# Editing a nanobody against a nucleotidyltransferase domain protein

The target was a polymerase beta nucleotidyltransferase domain-containing protein from Desulfobacteraceae bacterium IS3, possibly just one domain of it: MEKNRISFLSIEYERKYLDMIRCMTLRIFQGHDCTIFLFGSRAEGKFQRGSDYDIGVSGLDEPTFFRLKARLSDEVEESLIPYKADVVNFDKVSEDFKNIALRNTVLWKRN

The starting binder was a 113-residue nanobody: QVQLQESGGGLVQPGGSLRLSCAASGTIDDDDFMGWYRQAPGKERELVASILDDDLALYAESVEGRFTISRDNVKNTLYLQMNSLKPEDTAMYYCRDTWNGSWGQGTQVTVSS

Folding the sequences together gives this model.
């Protein structure tokens, strides 16, 4: 049972983690014409401890996408955030994946 | 390139307080992540607090509730208020722009009875 691992402080920190990852993402992708959004369980607004952040990106060529994704992954890994950012190139996913993932999103950047 | 200079360290008894300062030689972008790191003898450097702008702050569990990071963007100065200090807080403390910063010389904090 994961009782004592969940506290009121961890709920406050989950909001801070989200804000921090959003800021890191927007700064790293600044200056590029792309769309960025949060999807998955964190976009539903439900508290879920242990879940990574699912970040969708569209509108970048693949080499640029991989460079920026790698930089974001490094920044999050070196931070005080205990989760990973899972960055997905939505120009390269199946239509079935899109239909499920886009049901609940939070827009972070419009190109 | 911005250079950072730490100050405010010293010798303090357990339970005491210190306030560290980090002065920048140039303008720091309001969107830059800033952090305080520490390195105890024989240990790796660790990030203990970070801040974006002047209101989004995260802390390592070991210092949560005792340390407060703050930032004055007008003065280009980063602060670390350290309360309820413990011997395990003894370390060289460094500030850094987490994106592009070099390591400075640091400021020594020693907590002993």
């Amino acid at each position: 049972m994961e009782k004592n691992r969940i506290s009121f402080l961890s709920i406050e920190y989950e909001r801070k983690y989200l804000d921090m990852i959003r800021c890191m993402t927007l700064r790293i992708f600044q200056g590029h014409d792309c769309t960025i959004f949060l999807f998955g369980s964190r976009a539903e607004g439900k508290f879920q401890r242990g879940s990574d952040y699912d970040i969708g990106v569209s509108g970048l060529d693949e080499p640029t996408f991989f460079r920026l994704k790698a930089r974001l992954s490094d920044e999050v890994e070196e931070s005080l955030i205990p989760y990973k950012a899972d960055v997905v190139n939505f120009d390269k996913v199946s239509e079935d994946f899109k239909n499920i993932a886009l049901r609940n999103t939070v827009l972070w950047k419009r190109n | 390139q911005v250079q950072l200079q730490e100050s405010g360290g010293g010798l303090v008894q357990p339970g005491g307080s210190l306030r560290l300062s980090c002065a920048a030689s140039g303008t720091i972008d309001d969107d830059d992540f800033m952090g305080w790191y520490r390195q105890a003898p024989g240990k790796e450097r660790e990030l203990v607090a970070s801040i974006l702008d002047d209101d989004l702050a995260l802390y390592a569990e070991s210092v949560e509730g005792r340390f407060t990071i703050s930032r004055d963007n007008v003065k280009n100065t980063l602060y670390l208020q350290m309360n309820s200090l413990k011997p395990e807080d003894t370390a060289m403390y460094y500030c850094r722009d987490t994106w592009n910063g070099s390591w400075g010389q640091g400021t020594q904090v020693t907590v002993s009875s």

The site combined helical surface with nearby loops. Target residues Y13, Y17, M20, C23, M24, I28, L80 and I81 gave it a hydrophobic character, while K16, D19, R27, R71, E75, E78 and S79 supplied charged and polar groups. The nanobody approached with its three binding loops (CDRs) and part of its framework. Numbering here is sequential along each chain.

All structures and binding changes were computational predictions, and none was checked by experiment. Each round edited the best nanobody so far, called the reference.

## 1. D32→W/L56→N/A57→F/Y59→I

The combination D32→W/L56→N/A57→F/Y59→I underperformed the starting design in silico. Binder D32 had formed a salt bridge with target R27, L56 had rested against target D19, and A57 had made a backbone hydrogen bond to target K16, while Y59 only grazed the surface. The variant could not be placed reliably. Losing the charge pair may have hurt, but no edit was tested alone.

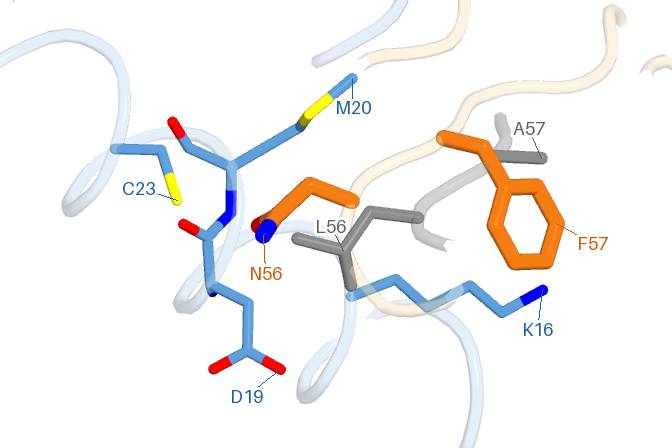
L56→N and A57→F are overlaid on the reference pose, with old side chains gray, new ones orange, and target K16, D19, M20 and C23 blue. Each close-up shows one of several predicted models, with close polar atoms joined by dashes; some don't hold up in repeat predictions, and the text doesn't count them.

## 2. F33→W

F33→W was predicted to weaken binding. The CDR1 phenylalanine had lain against target M20 and M24, and tryptophan gave no dependable pose. Methionines generally pack well with aromatic rings, so the larger ring's shape may have been the difficulty.

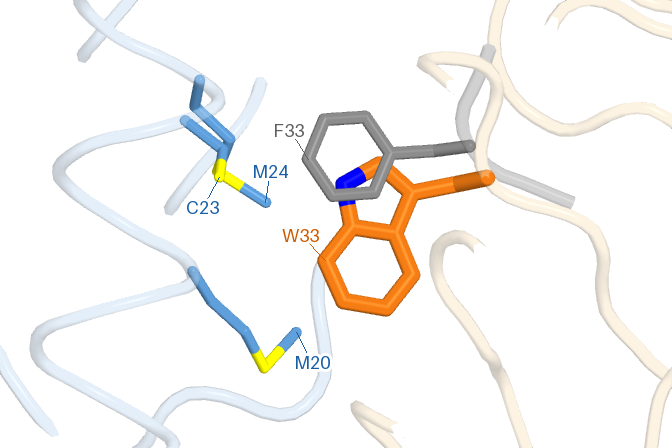
F33→W is shown beside target M20, C23 and M24.

## 3. D31→Q/F33→W/L52→K/L58→Y

Together, D31→Q/F33→W/L52→K/L58→Y were computed to be unfavorable. Binder D31 had made a backbone hydrogen bond to target R27, and the other three residues had gathered around target M20. Adding bulk and a charge plausibly disturbed that cluster, though the new arrangement was uncertain.

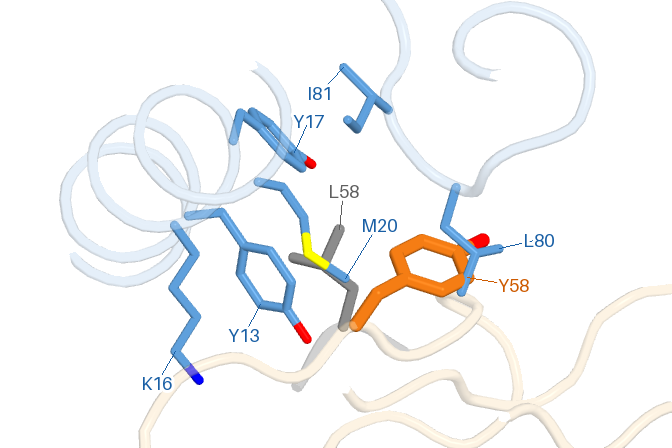
L58→Y is laid onto the reference pose among target Y13, Y17, M20, L80 and I81.

## 4. L58→R

On its own, L58→R underperformed in silico. This CDR2 leucine had nestled among target Y13, Y17, M20, L80 and I81, spanning helix and loop. Arginine yielded no trustworthy pose, and its long, charged side chain probably suited the hydrophobic pocket poorly.

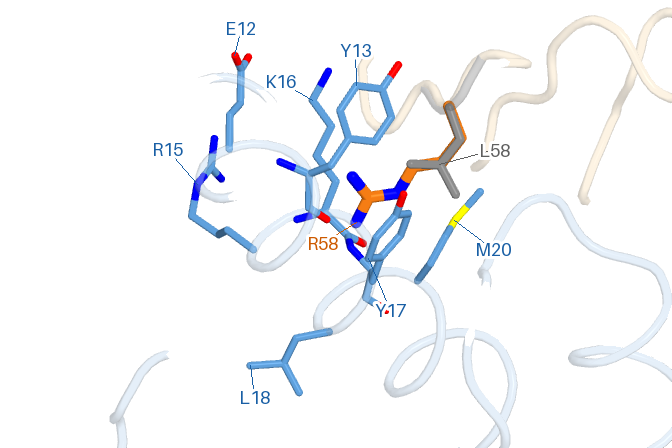
L58→R is superimposed on the reference pose near target Y13, K16, Y17 and M20.

## 5. L58→F

Weaker binding was also predicted for L58→F. Phenylalanine kept the position hydrophobic, yet the complex could not be modelled with confidence. The pocket between target Y17 and L80 apparently selected for shape as well as oiliness.

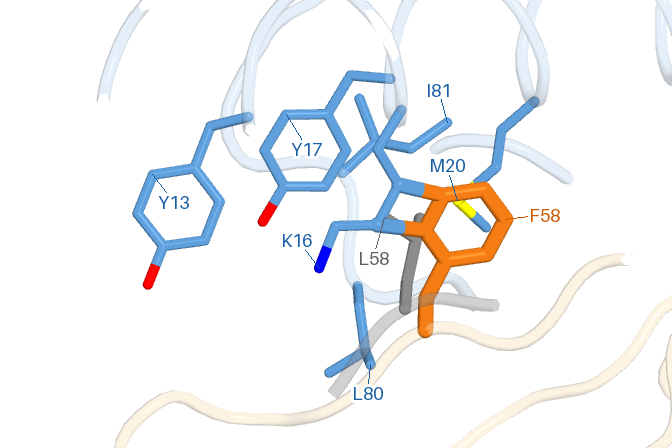
L58→F appears with target Y13, Y17, M20, L80 and I81.

## 6. F33→M/Y59→W

The pair F33→M/Y59→W was computed to be unfavorable. A flexible chain replaced the ring against target M20 and M24, and a bulky indole replaced a tyrosine that had only brushed target Y13 and L80. With no reliable pose, the contacts could not explain the result.

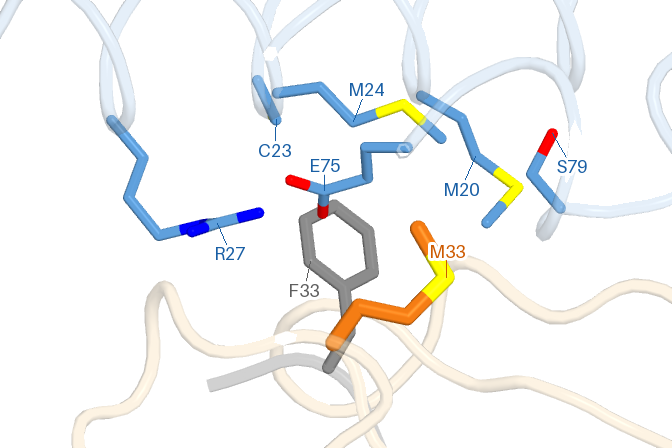
F33→M is drawn near target M20, M24, E75 and S79.

## 7. L58→G

L58→G was predicted to weaken binding. Glycine removed the side chain that had filled the space between target Y13, M20 and their neighbors, and the nanobody's placement became uncertain. Both lost packing and a looser backbone could have contributed.

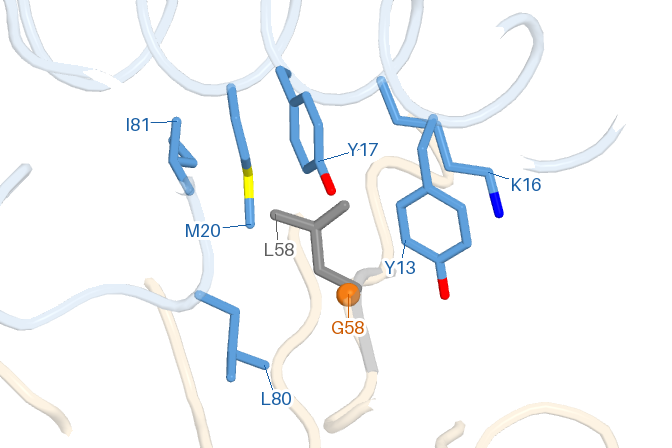
L58→G is set on the reference pose amid target Y13, Y17, M20, L80 and I81.

## 8. L52→N/L56→S

In silico, L52→N/L56→S underperformed, leaving the starting design as the reference. Binder L52 had touched target M20 and C23, and L56 had touched target D19. No convincing pose emerged, perhaps because small polar groups covered this helix less well than the two CDR2 leucines.

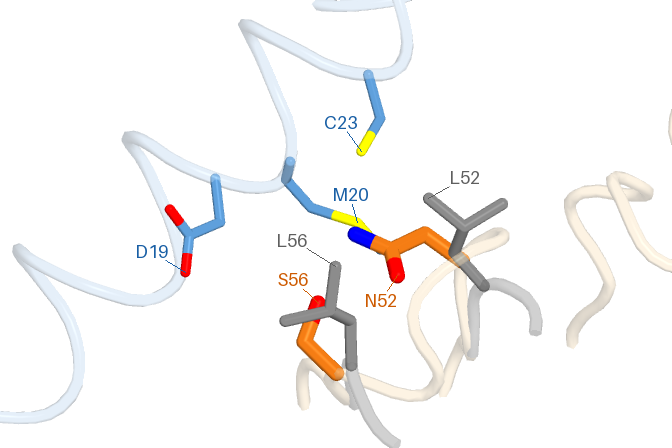
L52→N and L56→S are overlaid on the reference pose by target D19, M20 and C23.

## 9. L52→V/R96→K

L52→V/R96→K was predicted to strengthen binding and became the reference. The shorter valine kept contact with target M20 but gave up C23. At binder position 96 in CDR3, neither arginine nor lysine touched the target steadily at this stage. The contacts offered no clear reason for the gain.

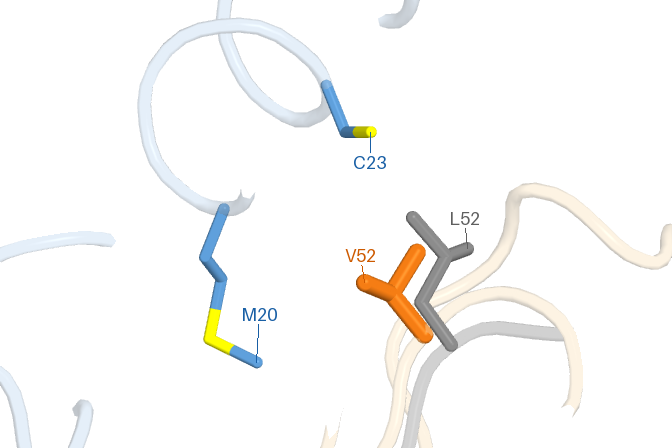
L52→V is shown next to target M20 and C23.

## 10. F33→L

F33→L outperformed the reference by a wide margin in silico and was carried forward. Where phenylalanine had faced target M20 and M24, leucine settled against target E75 and S79.

The change spread across the interface. Binder S50 gained a hydrogen bond to the backbone of target S79, binder L47 reached target E78, and binder D29 met target R27, while binder V52 left target M20. The smaller leucine may have let the nanobody sit closer to the target's S79 loop.

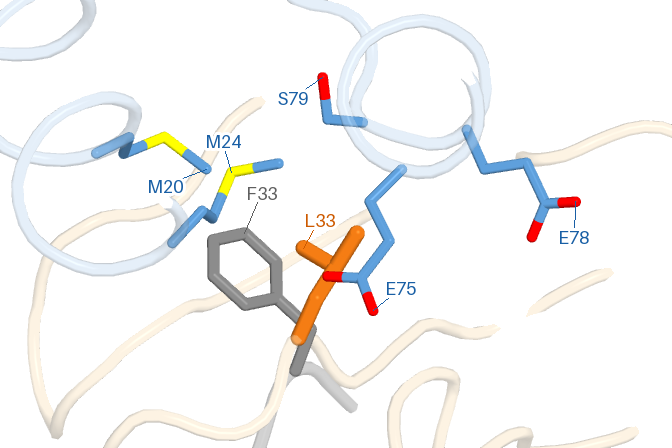
F33→L appears among target M20, M24, E75, E78 and S79.

## 11. D31→A/Y59→R/T98→S/W99→Y

The set D31→A/Y59→R/T98→S/W99→Y was computed to be favorable, and all four edits were kept. In CDR3, S98 stayed against target E75 and added a hydrogen bond to target E78. Y99 preserved tryptophan's packing with target R27, I28 and R71 and its backbone hydrogen bond to R71, adding another to E75.

Binder A31 still leaned on target R27, and R59 remained peripheral. Elsewhere, binder L33 picked up target M24 and E78, while binder E64 lost its hydrogen bond to target Y13. The new CDR3 bonds were a plausible source of the gain, although no edit was isolated.

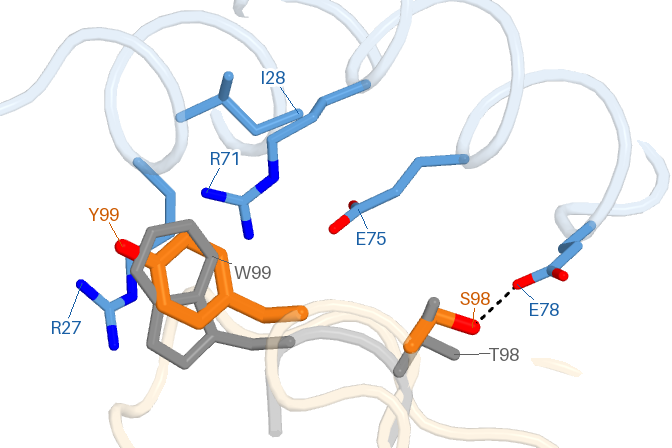
W99→Y and T98→S are drawn with target R27, I28, R71, E75 and E78.

## 12. L33→N

L33→N was predicted to weaken binding sharply. Leucine had fitted between target M24, E75, E78 and S79, whereas asparagine, similar in size but polar, gave no credible pose. Despite the nearby charges, this spot seemed to call for nonpolar packing, which the carbon stems of glutamates can support.

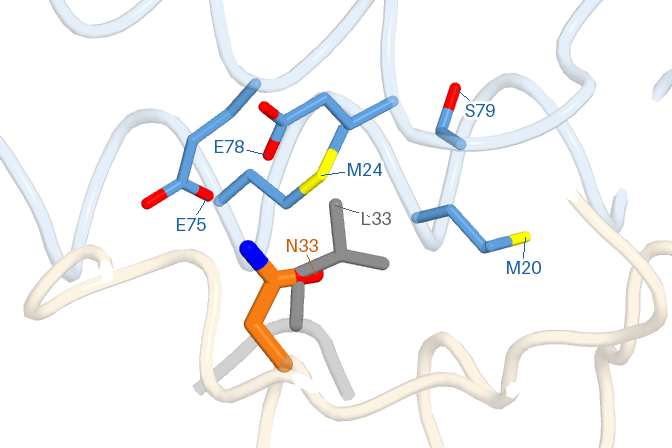
L33→N is laid onto the reference pose near target M24, E75, E78 and S79.

## 13. S50→R/L56→N

The pair S50→R/L56→N underperformed badly in silico. Binder S50 had hydrogen-bonded to the backbone of target S79, and L56 had covered target D19 and M20. The variant's position was unresolved, but arginine may have been too large for serine's close approach, and asparagine offered less hydrophobic surface.

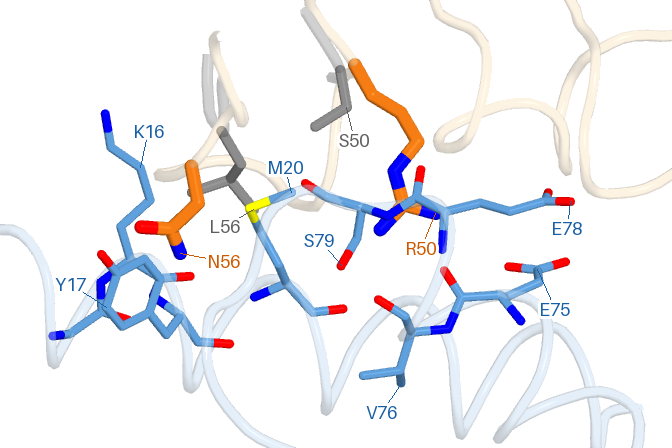
S50→R and L56→N are superimposed on the reference pose beside target K16, M20, E78 and S79.

## 14. D32→N/L33→I/R59→Y/Y99→L

D32→N/L33→I/R59→Y/Y99→L was computed to be strongly unfavorable. The edits neutralized a salt-bridge partner of target R27, reshaped the side chain against target M24 and S79, and removed the ring lying on target I28 and R71. Binder position 59 had hardly been in contact. Without a dependable pose, the loss could not be apportioned.

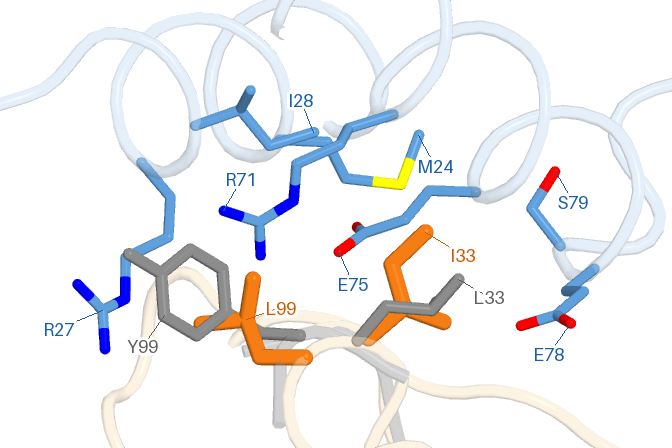
Y99→L and L33→I are set on the reference pose with target M24, R27, I28, R71, E75 and S79.

## 15. V52→L/Y99→W

Restoring two starting residues with V52→L/Y99→W was predicted to weaken binding. Binder V52, which by now lay against target C23 and M24, gave way to a leucine touching M20 instead. Tryptophan retained tyrosine's packing partners but lost the backbone hydrogen bond to target E75. Either change could have mattered.

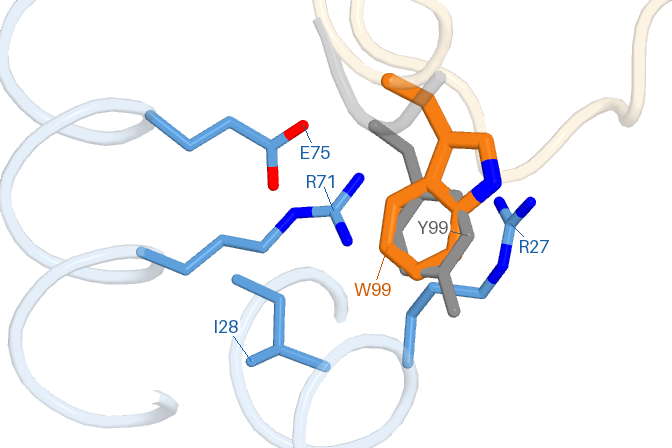
Y99→W is shown against target R27, I28, R71 and E75.

## 16. L33→I/S98→T

L33→I/S98→T greatly underperformed in silico. Isoleucine faced target M20 and M24, as the original phenylalanine had, while threonine lost the hydrogen bond to target E78 and only skimmed E75. Binder S50 came away from target S79, and binder L47 from target E78. Much of the arrangement gained in round 10 was undone, and new CDR2 contacts with target K16 and M20 apparently did not compensate.

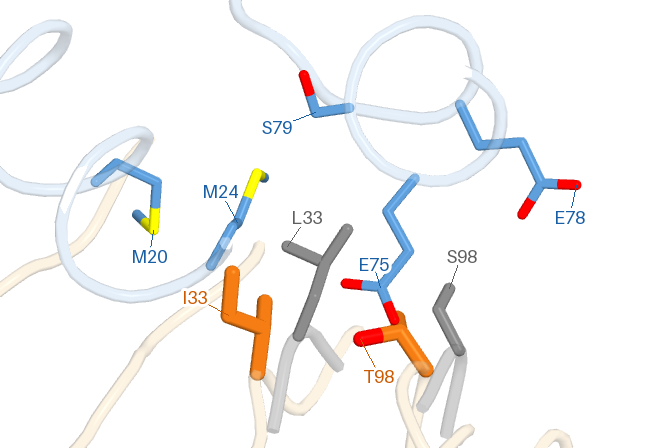
L33→I and S98→T appear with target M20, M24, E75, E78 and S79.

## 17. S50→G

Much weaker binding was predicted for S50→G. Glycine removed the small CDR2 side chain that had touched target S79 and hydrogen-bonded to its backbone, and no reliable pose remained. This single edit suggested that the serine helped anchor the interface, though added flexibility may also have played a part.

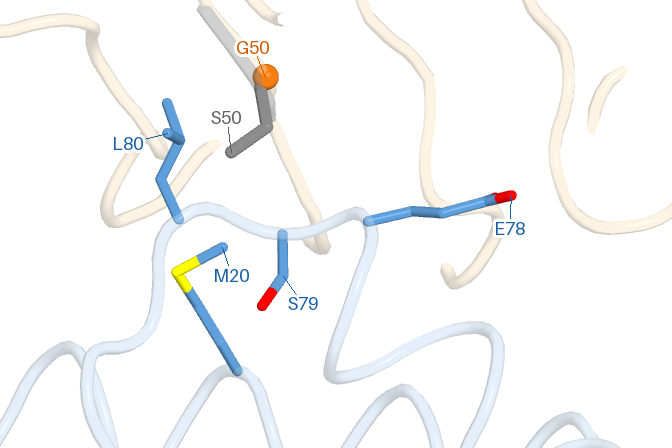
S50→G is overlaid on the reference pose near target M20, E78, S79 and L80.

## 18. A31→I/L58→V

A31→I/L58→V was computed to be highly unfavorable. Binder A31 had sat against target R27, and L58 had reached target Y13, K16, Y17, M20, L80 and I81. The variant could not be positioned confidently. Valine may have matched that pocket less well than leucine, but a cost from the bulkier I31 could not be excluded.

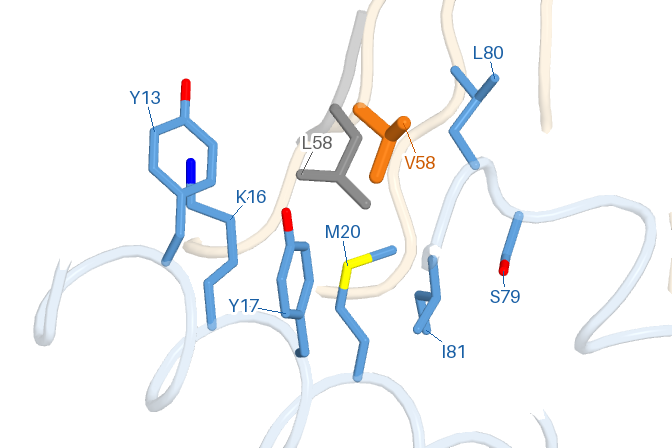
L58→V is laid onto the reference pose among target Y13, K16, Y17, M20, L80 and I81.

## 19. S50→L/L56→Y/R59→Y/Y99→E

The combination S50→L/L56→Y/R59→Y/Y99→E underperformed heavily in silico. It removed the hydroxyl facing target S79, enlarged the residue over target D19 and M20, and altered the marginal contact with target L80. It also exchanged the CDR3 ring for a negative charge near target E75. The pose was uncertain, leaving crowding, lost contacts and repulsion all possible.

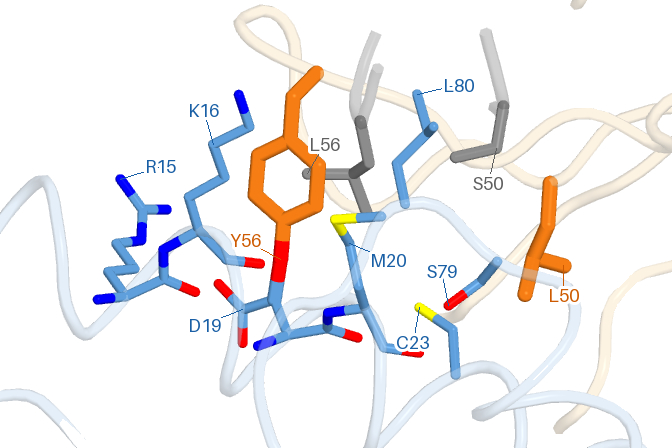
L56→Y and S50→L are drawn beside target K16, D19, M20, S79 and L80.

## The final design and what the target wants

The best design came from round 11 and carried D31→A/F33→L/L52→V/Y59→R/R96→K/T98→S/W99→Y. It far outperformed the starting nanobody in silico, with a confidently modelled interface.

Its sequence was: QVQLQESGGGLVQPGGSLRLSCAASGTIDDADLMGWYRQAPGKERELVASIVDDDLALRAESVEGRFTISRDNVKNTLYLQMNSLKPEDTAMYYCKDSYNGSWGQGTQVTVSS

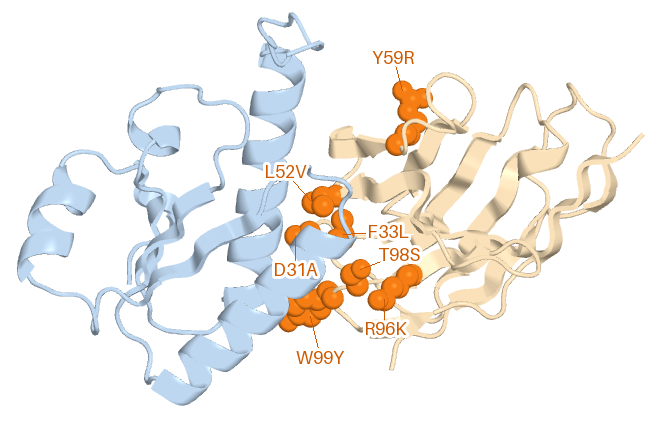
The whole final complex is shown with the target pale blue, the binder pale orange, and side chains that differ from the start as orange spheres.

The predictions favored leucine at two binder positions: L58 in the hydrophobic pocket around target Y17, M20 and L80, and L33 between target M24 and the E75 to S79 stretch. They also favored serine at binder position 50, hydrogen-bonded to the backbone of target S79. Single edits supported each of these choices.

Evidence for the rest came from combined edits or modelled contacts. The favored CDR3 placed an aromatic Y99 on target R27, I28 and R71, and met target E78 with a hydrogen bond from S98 and, in the final model, a salt bridge from K96. The binder's acidic D29 and D32 paired with target R27, while its nonpolar L47, V52 and L56 extended the packing.

The predictions argued against charge, aromatic bulk or glycine at binder position 58, a large ring or polar amide at 33, and loss of the serine at 50. Even isoleucine at 33 and valine at 58 appeared only in unfavorable combinations, suggesting that this target wants hydrophobic side chains of a particular shape.